The target is the protein component of bacterial ribonuclease P, the enzyme that trims the 5′ ends of precursor tRNAs. The site is a largely basic surface made of strands, neighbouring loops and the end of a helix, and the binder is a nanobody, numbered sequentially along its chain. All structures here are computed, and every change in binding reflects a model's assessment of the interface, not a measurement.

Target sequence: MIGIKVKGSFRFTKKQRITYPQDFRRVMKLGRRLSSQNFVLFLKRNDHLFHRLGVVIKKEIGPATFRNRMKRYLREFFRLHRHQIKGSYDIILMVKKGCSINRYQEAEEELKKLFVI

Starting nanobody: EVQLVESGGGTVQPGGSLRLSCEVSGTIYDILDMGWDRQAPGKQRELVATIYSDGATDYADSVKGRFAISRDKDKNTVYLEMNNLKPEDTAVYYCDVLYIGPSGTRLSRSWGQGTQVTVSS

In silico complex, binder last:
Amino acid sequence: MIGIKVKGSFRFTKKQRITYPQDFRRVMKLGRRLSSQNFVLFLKRNDHLFHRLGVVIKKEIGPATFRNRMKRYLREFFRLHRHQIKGSYDIILMVKKGCSINRYQEAEEELKKLFVI
Amino acid sequence: EVQLVESGGGTVQPGGSLRLSCEVSGTIYDILDMGWDRQAPGKQRELVATIYSDGATDYADSVKGRFAISRDKDKNTVYLEMNNLKPEDTAVYYCDVLYIGPSGTRLSRSWGQGTQVTVSS
């Protein structure tokens, strides 16, 4: 038997994603809304004992290549840093119009400030 | 400016109890959670307990069933009841608050200066 499980602290699994539209709506309606230059953050406590991430990037933000790169940056940040975020929250990150992020490092620096880590 | 004032630390024998208090003062738009961390000599700081704004709580496995976190919303005070204390609970205990500042736009976390808890015969 090959147990899948991976014990790495940086693994980002499907359980750690917000996927259902009703969950997005609940977090965005009932959660706390914060923002930075390029991102909007919604935070709502959950009962999962781990953070979950949802990413919102509207088509008007830019071409598919840019939107896919931003999605990758946000997921990479969450994978690397989620254990530095205290508590257990459903987290939605939305990319704002006019986003000026061109490299992962720029996203990381802004997100660390936004999450106070 | 947010200030956290801890009290209730001290020295007790194994099996004893202590109650820590932490009063949070200053201008705060909203509090998301409050809690306690601890750091023993030569060890990394570890999470002990968290209480969220809706009253839900989380505990480290090492303290479940022995410690209880609670808060008084009227005073913005968080408490840690520590029962059946063991030598391995010896540490400096820090309270903390995750909050949104007075502008309503910035998330911040602040810690207190810590209070010593010593469990020894």

At the start, the nanobody's D30 forms a salt bridge with the target's R32, D54 with R45, and D37 and D96 with K86. The binder's Y52 lies against the target's R45, G87 and Y89, while I100 and L107 cover the target's L34. Replacements always refer to the binder, and each design is built on the current lead and compared with it.

The first design makes the CDR3 replacement T105R, and predicted affinity is essentially unchanged. Threonine grazes the target's L34 and S35, and the longer arginine only grazes L34. The position appears peripheral enough to tolerate a large, charged side chain. The starting nanobody remains the current lead.

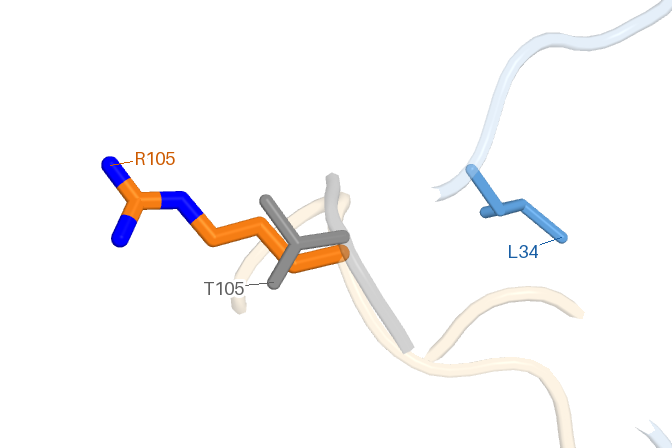
T105R near the target's L34, with the old side chain in gray, the new one in orange and target residues in blue. Each close-up shows one of several predicted models, with close polar atoms joined by dashes; a bond that most other predictions lack is treated as absent in the text.

Combining Y29W in CDR1 with T50W in CDR2 has a negative predicted effect. Y29 has no stable contact with the target, and T50 only brushes the target's K86. With both tryptophans present, the model cannot place the binder reliably. Added bulk near K86 may be a problem, but the two replacements cannot be separated, and neither is kept.

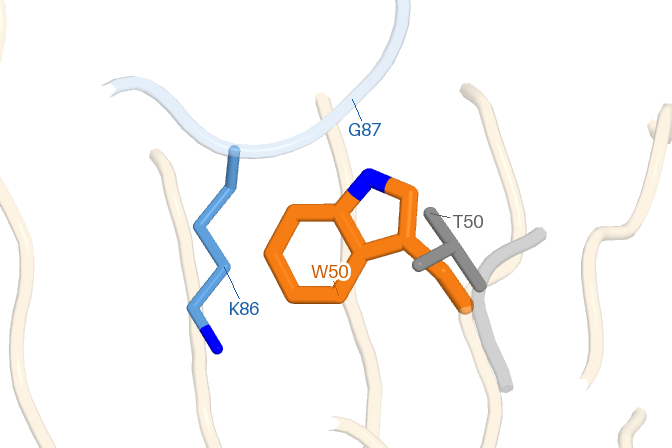
T50W beside the target's K86 and G87.

D30N, in CDR1, is expected to reduce affinity. The aspartate rests against the target's R32 and forms a salt bridge with it, whereas the asparagine variant has no dependable binding pose. Asparagine is nearly the same size and shape but neutral, which suggests that the negative charge is what matters here. D30 stays.

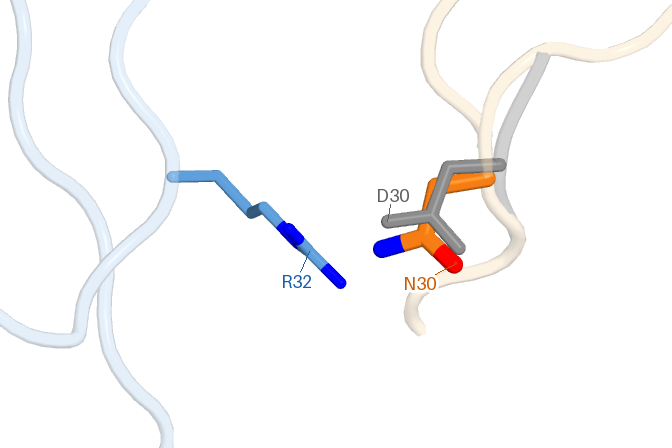
D30N next to the target's R32.

With D58M in CDR2, predicted affinity increases. Aspartate makes only glancing contact with the target's L49 and S88, while methionine settles against L49 and G87. A flexible, nonpolar side chain plausibly makes better use of the leucine surface in this pose. This design becomes the current lead.

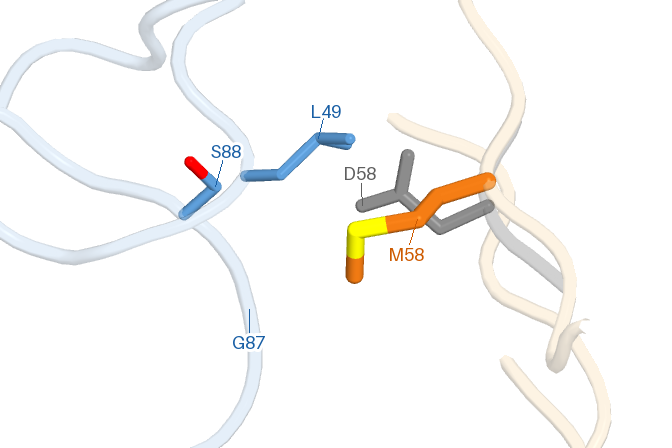
D58M with the target's L49, G87 and S88.

The next design pairs A56S with M58D, both in CDR2, and the predicted effect is strongly negative. In the current lead, A56 lies against the target's R45 and M58 against L49 and G87; the variant cannot be positioned with confidence. Because it differs from the starting nanobody only by A56S, the loss of a clear pose points to the serine, whose hydroxyl may fit poorly against R45. The current lead is retained.

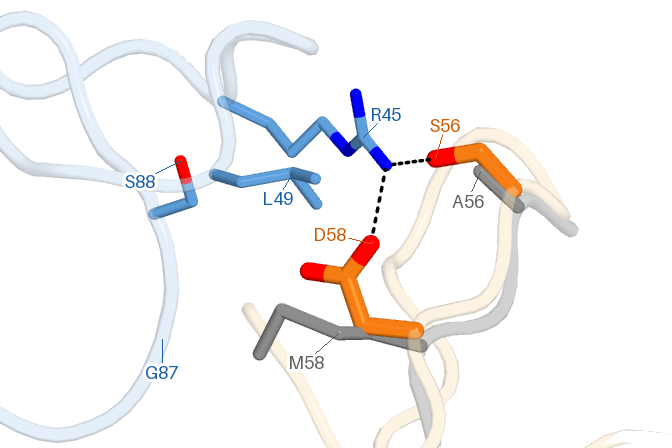
A56S and M58D near the target's R45, L49, G87 and S88.

I100W, in CDR3, is expected to reduce affinity sharply. Isoleucine sits against the target's R32, and with tryptophan the model finds no convincing arrangement of the complex. Tryptophan often stacks well on arginine, but its large, rigid ring system may not fit the space that isoleucine fills. The replacement is dropped.

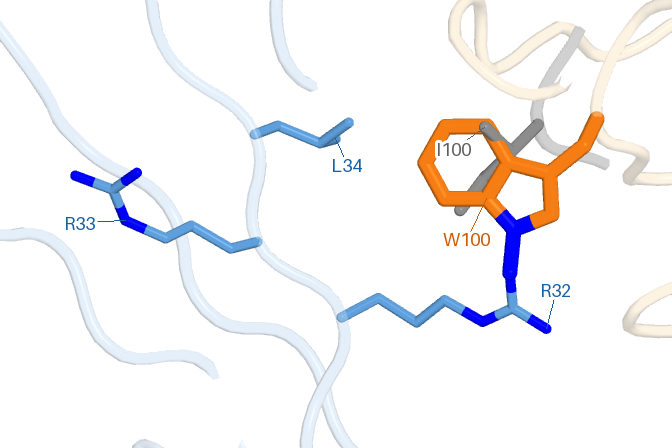
I100W beside the target's R32, R33 and L34.

Predicted affinity also decreases steeply with Y52M in CDR2. The tyrosine contacts the target's R45, G87 and Y89 and hydrogen-bonds to the backbone of S88. Methionine leaves the pose uncertain. It offers neither a flat ring nor a hydroxyl, so this design alone cannot tell us which is missed. Y52 is kept.

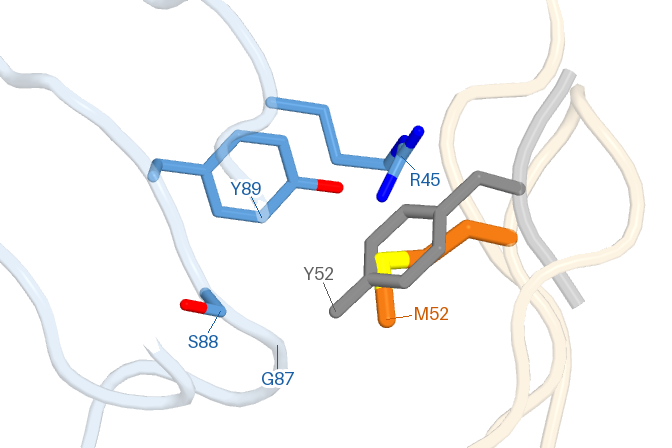
Y52M among the target's R45, G87, S88 and Y89.

For D96Q, at the base of CDR3, the predicted effect is strongly negative. Aspartate forms a salt bridge with the target's K86, and the glutamine variant yields no trustworthy pose. Glutamine can accept a hydrogen bond from lysine, but it is longer and cannot balance the charge, a likely reason for the loss. The current lead stands.

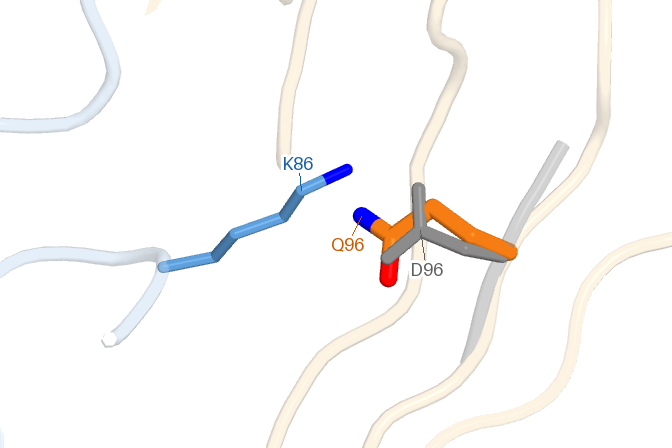
D96Q facing the target's K86.

Y52F leaves predicted affinity about where it was. Phenylalanine preserves the CDR2 contacts with the target's R45, G87 and Y89, giving up only the hydrogen bond to the S88 backbone. Set beside the methionine result, this suggests that the aromatic ring does most of the work and that the hydrogen bond is dispensable in this pose. With no gain, the current lead keeps its tyrosine.

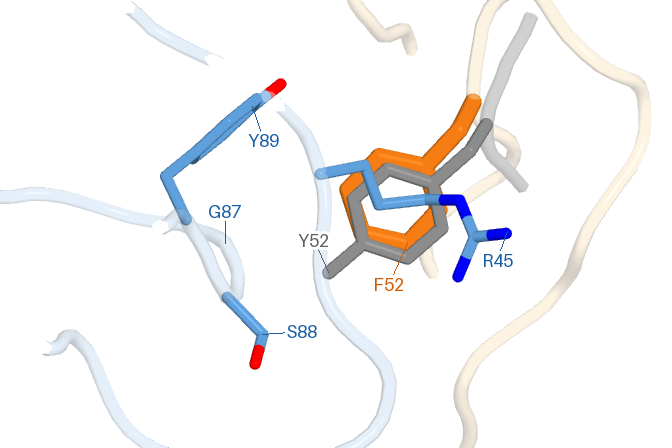
Y52F among the target's R45, G87, S88 and Y89.

Two CDR3 replacements together, L98K and T105R, are expected to enhance affinity. L98 rests on the target's Y89, whereas K98 hydrogen-bonds to the backbone of the target's K86. R105 stays at the margin, brushing L34 and S35. Elsewhere in the loop, L107 gains contact with the target's F115, and R109 with V116.

Lysine can reach a backbone carbonyl and donate a hydrogen bond, which may explain how a positive residue suits this basic surface. T105R alone was neutral earlier, hinting that L98K contributes, but L98K is never tested by itself. Both are carried forward in the new current lead.

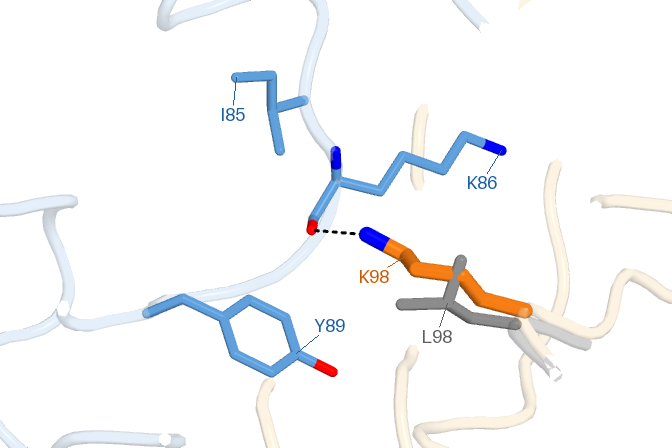
L98K near the target's I85, K86 and Y89.

Applying M58D to this lead, in CDR2, produces a large increase in predicted affinity. Methionine's contacts with the target's L49 and G87 shrink to a light touch between aspartate and G87, so the local contacts do not explain the gain. The wider interface shifts, however. The binder's D33 trades its hydrogen bond to Y89 for a salt bridge with K86, while D37 loses its own bridge to that lysine. Y52 now leans on K86 as well and moves its hydrogen bond from the backbone of S88 to that of G87.

Methionine was favored before the CDR3 replacements and aspartate is favored after them, so the preference at position 58 evidently depends on the rest of the binder. This design becomes the current lead.

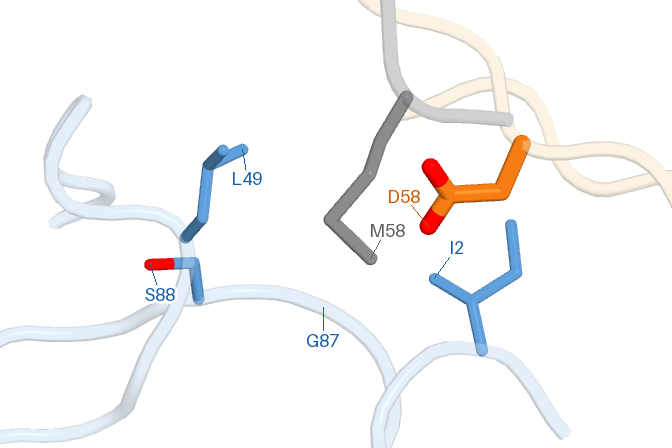
M58D with the target's I2, L49, G87 and S88.

D96S, in CDR3, is expected to reduce affinity substantially. The short, neutral serine scarcely reaches the target's K86, so the salt bridge from this position disappears, and the one from the binder's D33 goes too. As with glutamine, polarity without charge seems insufficient, and D96 may also hold the lysine where D33 can reach it. The aspartate is retained.

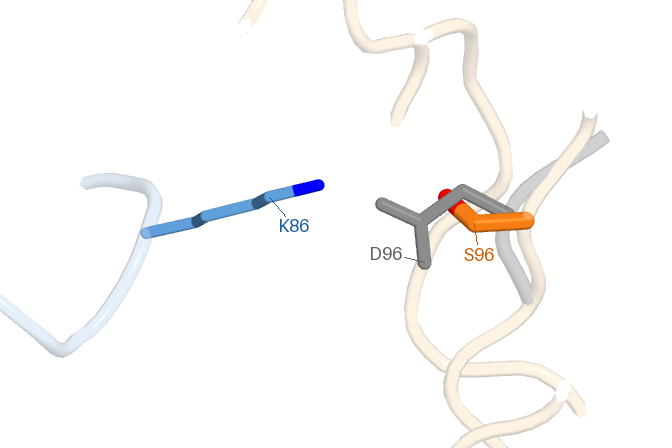
D96S facing the target's K86.

With Y52Q in CDR2, predicted affinity decreases markedly. Tyrosine now lies against the target's R45, K86 and G87 and hydrogen-bonds to the G87 backbone, while glutamine gives no well-defined complex. Both non-aromatic replacements have fared badly where phenylalanine was tolerated, which strengthens the case for a ring. The current lead is unchanged.

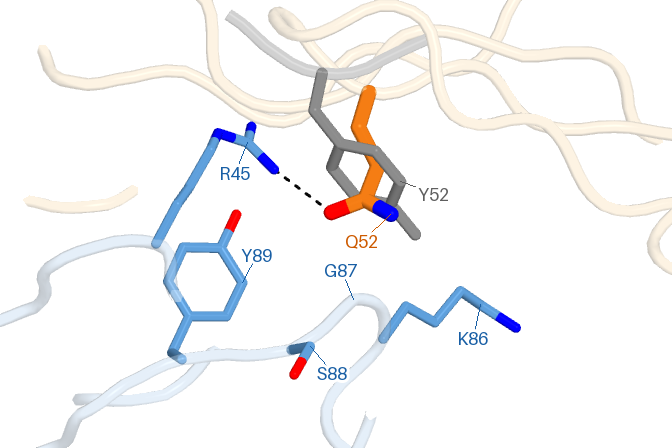
Y52Q among the target's R45, K86, G87, S88 and Y89.

The predicted effect of D58S in CDR2 together with I100L in CDR3 is strongly negative. Serine loses the faint contact that D58 has with the target's G87. Leucine keeps isoleucine's contact with R32 but not with L34. The interface also drifts toward its earlier arrangement: D33 again hydrogen-bonds to Y89, and Y52 leaves K86 and the G87 backbone for the S88 backbone. K98 loses a hydrogen bond that, in the current lead, goes to the backbone of the target's F115. Either replacement could be responsible, and neither is adopted.

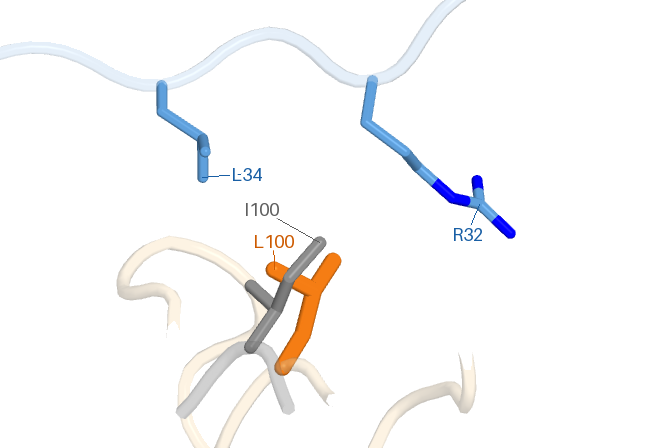
I100L beside the target's R32 and L34.

Another pair, D58T in CDR2 and D96L in CDR3, is expected to reduce affinity greatly. D58 only skims the target's G87, while D96 supplies a salt bridge to K86; without them, the model cannot settle on a pose. A nonpolar leucine facing the lysine fits the pattern of earlier losses at position 96, although D58T may contribute too. Both aspartates stay.

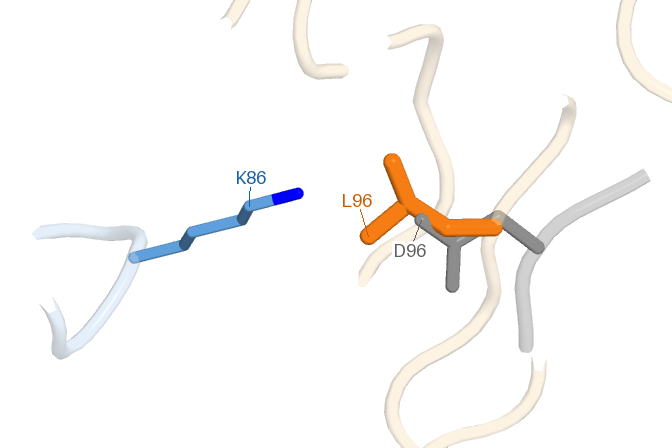
D96L facing the target's K86.

S108V, in CDR3, has a roughly neutral predicted effect. Serine and valine alike make only marginal contact with the target's V116. A more hydrophobic side chain probably adds little when it sits too far away to bury much surface. The current lead keeps S108.

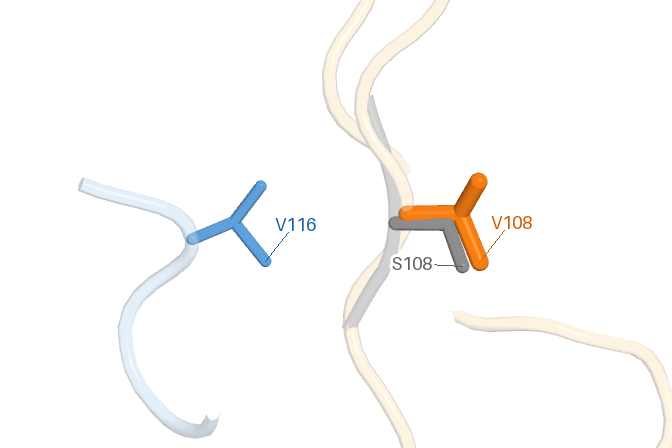
S108V near the target's V116.

Predicted affinity decreases sharply with D30Y in CDR1. Tyrosine lies against the target's R32 but cannot form aspartate's salt bridge, and the binder's L32 and S53 also lose their contacts with that arginine. Elsewhere, T50 meets the target's K86, while R109 moves away from that like charge and hydrogen-bonds to the V116 backbone, yet these changes do not compensate. Together with D30N, this suggests that R32 needs an acidic partner here. D30 is kept.

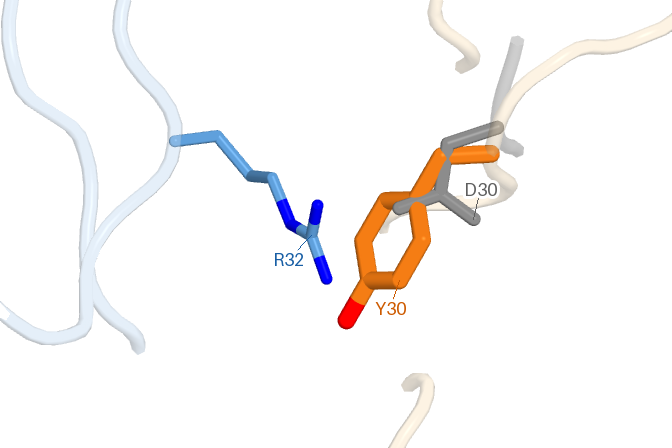
D30Y next to the target's R32.

For D54E in CDR2, the predicted effect is negative. Aspartate both contacts the target's R45 and forms a salt bridge with it. Glutamate, longer by one methylene group, still lies against R45 but makes its salt bridge with R32 instead. Keeping the charge is apparently not enough when the extra reach sends it to a different partner. The replacement is not kept.

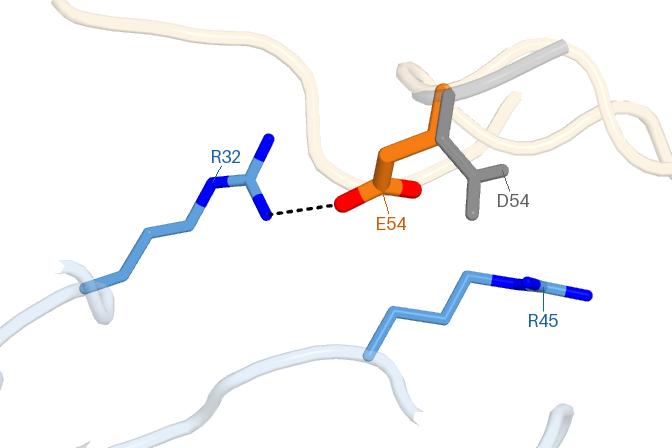
D54E with the target's R32 and R45.

The best design overall is the lead obtained when position 58 returned to aspartate. It differs from the starting nanobody only by L98K and T105R, and its predicted affinity is much higher, although the modelled interface is only moderately confident. In this complex, K98 hydrogen-bonds to the backbone of the target's F115, and R105 forms hydrogen bonds with S35.

Final nanobody: EVQLVESGGGTVQPGGSLRLSCEVSGTIYDILDMGWDRQAPGKQRELVATIYSDGATDYADSVKGRFAISRDKDKNTVYLEMNNLKPEDTAVYYCDVKYIGPSGRRLSRSWGQGTQVTVSS

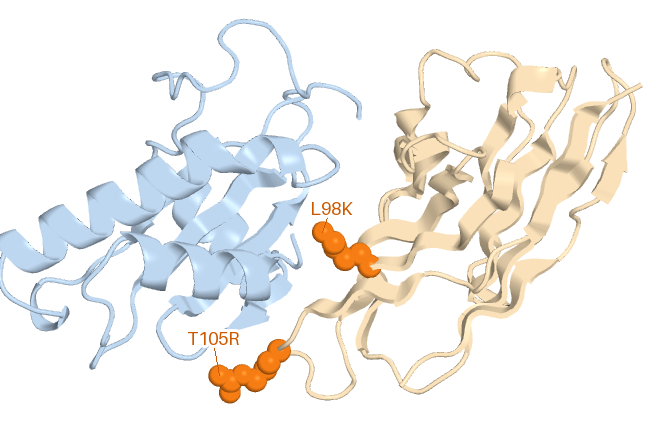
The whole final complex, with the target in pale blue, the binder in pale orange and the side chains that differ from the start as orange spheres.

Against this target, the predictions favor short acidic side chains placed opposite its basic residues: D30 for R32, D54 for R45, and D96, joined by D33, for K86. They favor an aromatic ring at binder position 52, against the target's R45 and G87, a small alanine at 56, and isoleucine at 100, against R32 and L34. In CDR3 they favor K98 together with R105, with L107 covering the target's L34, F115 and V116. With that pair present, aspartate is preferred at 58, while position 108 accepts either serine or valine. They argue against neutralizing D30 or D96, lengthening D54, removing the ring at 52 or putting tryptophan at 100, and against assuming that a replacement favored in one background will still help once the rest of the binder has changed.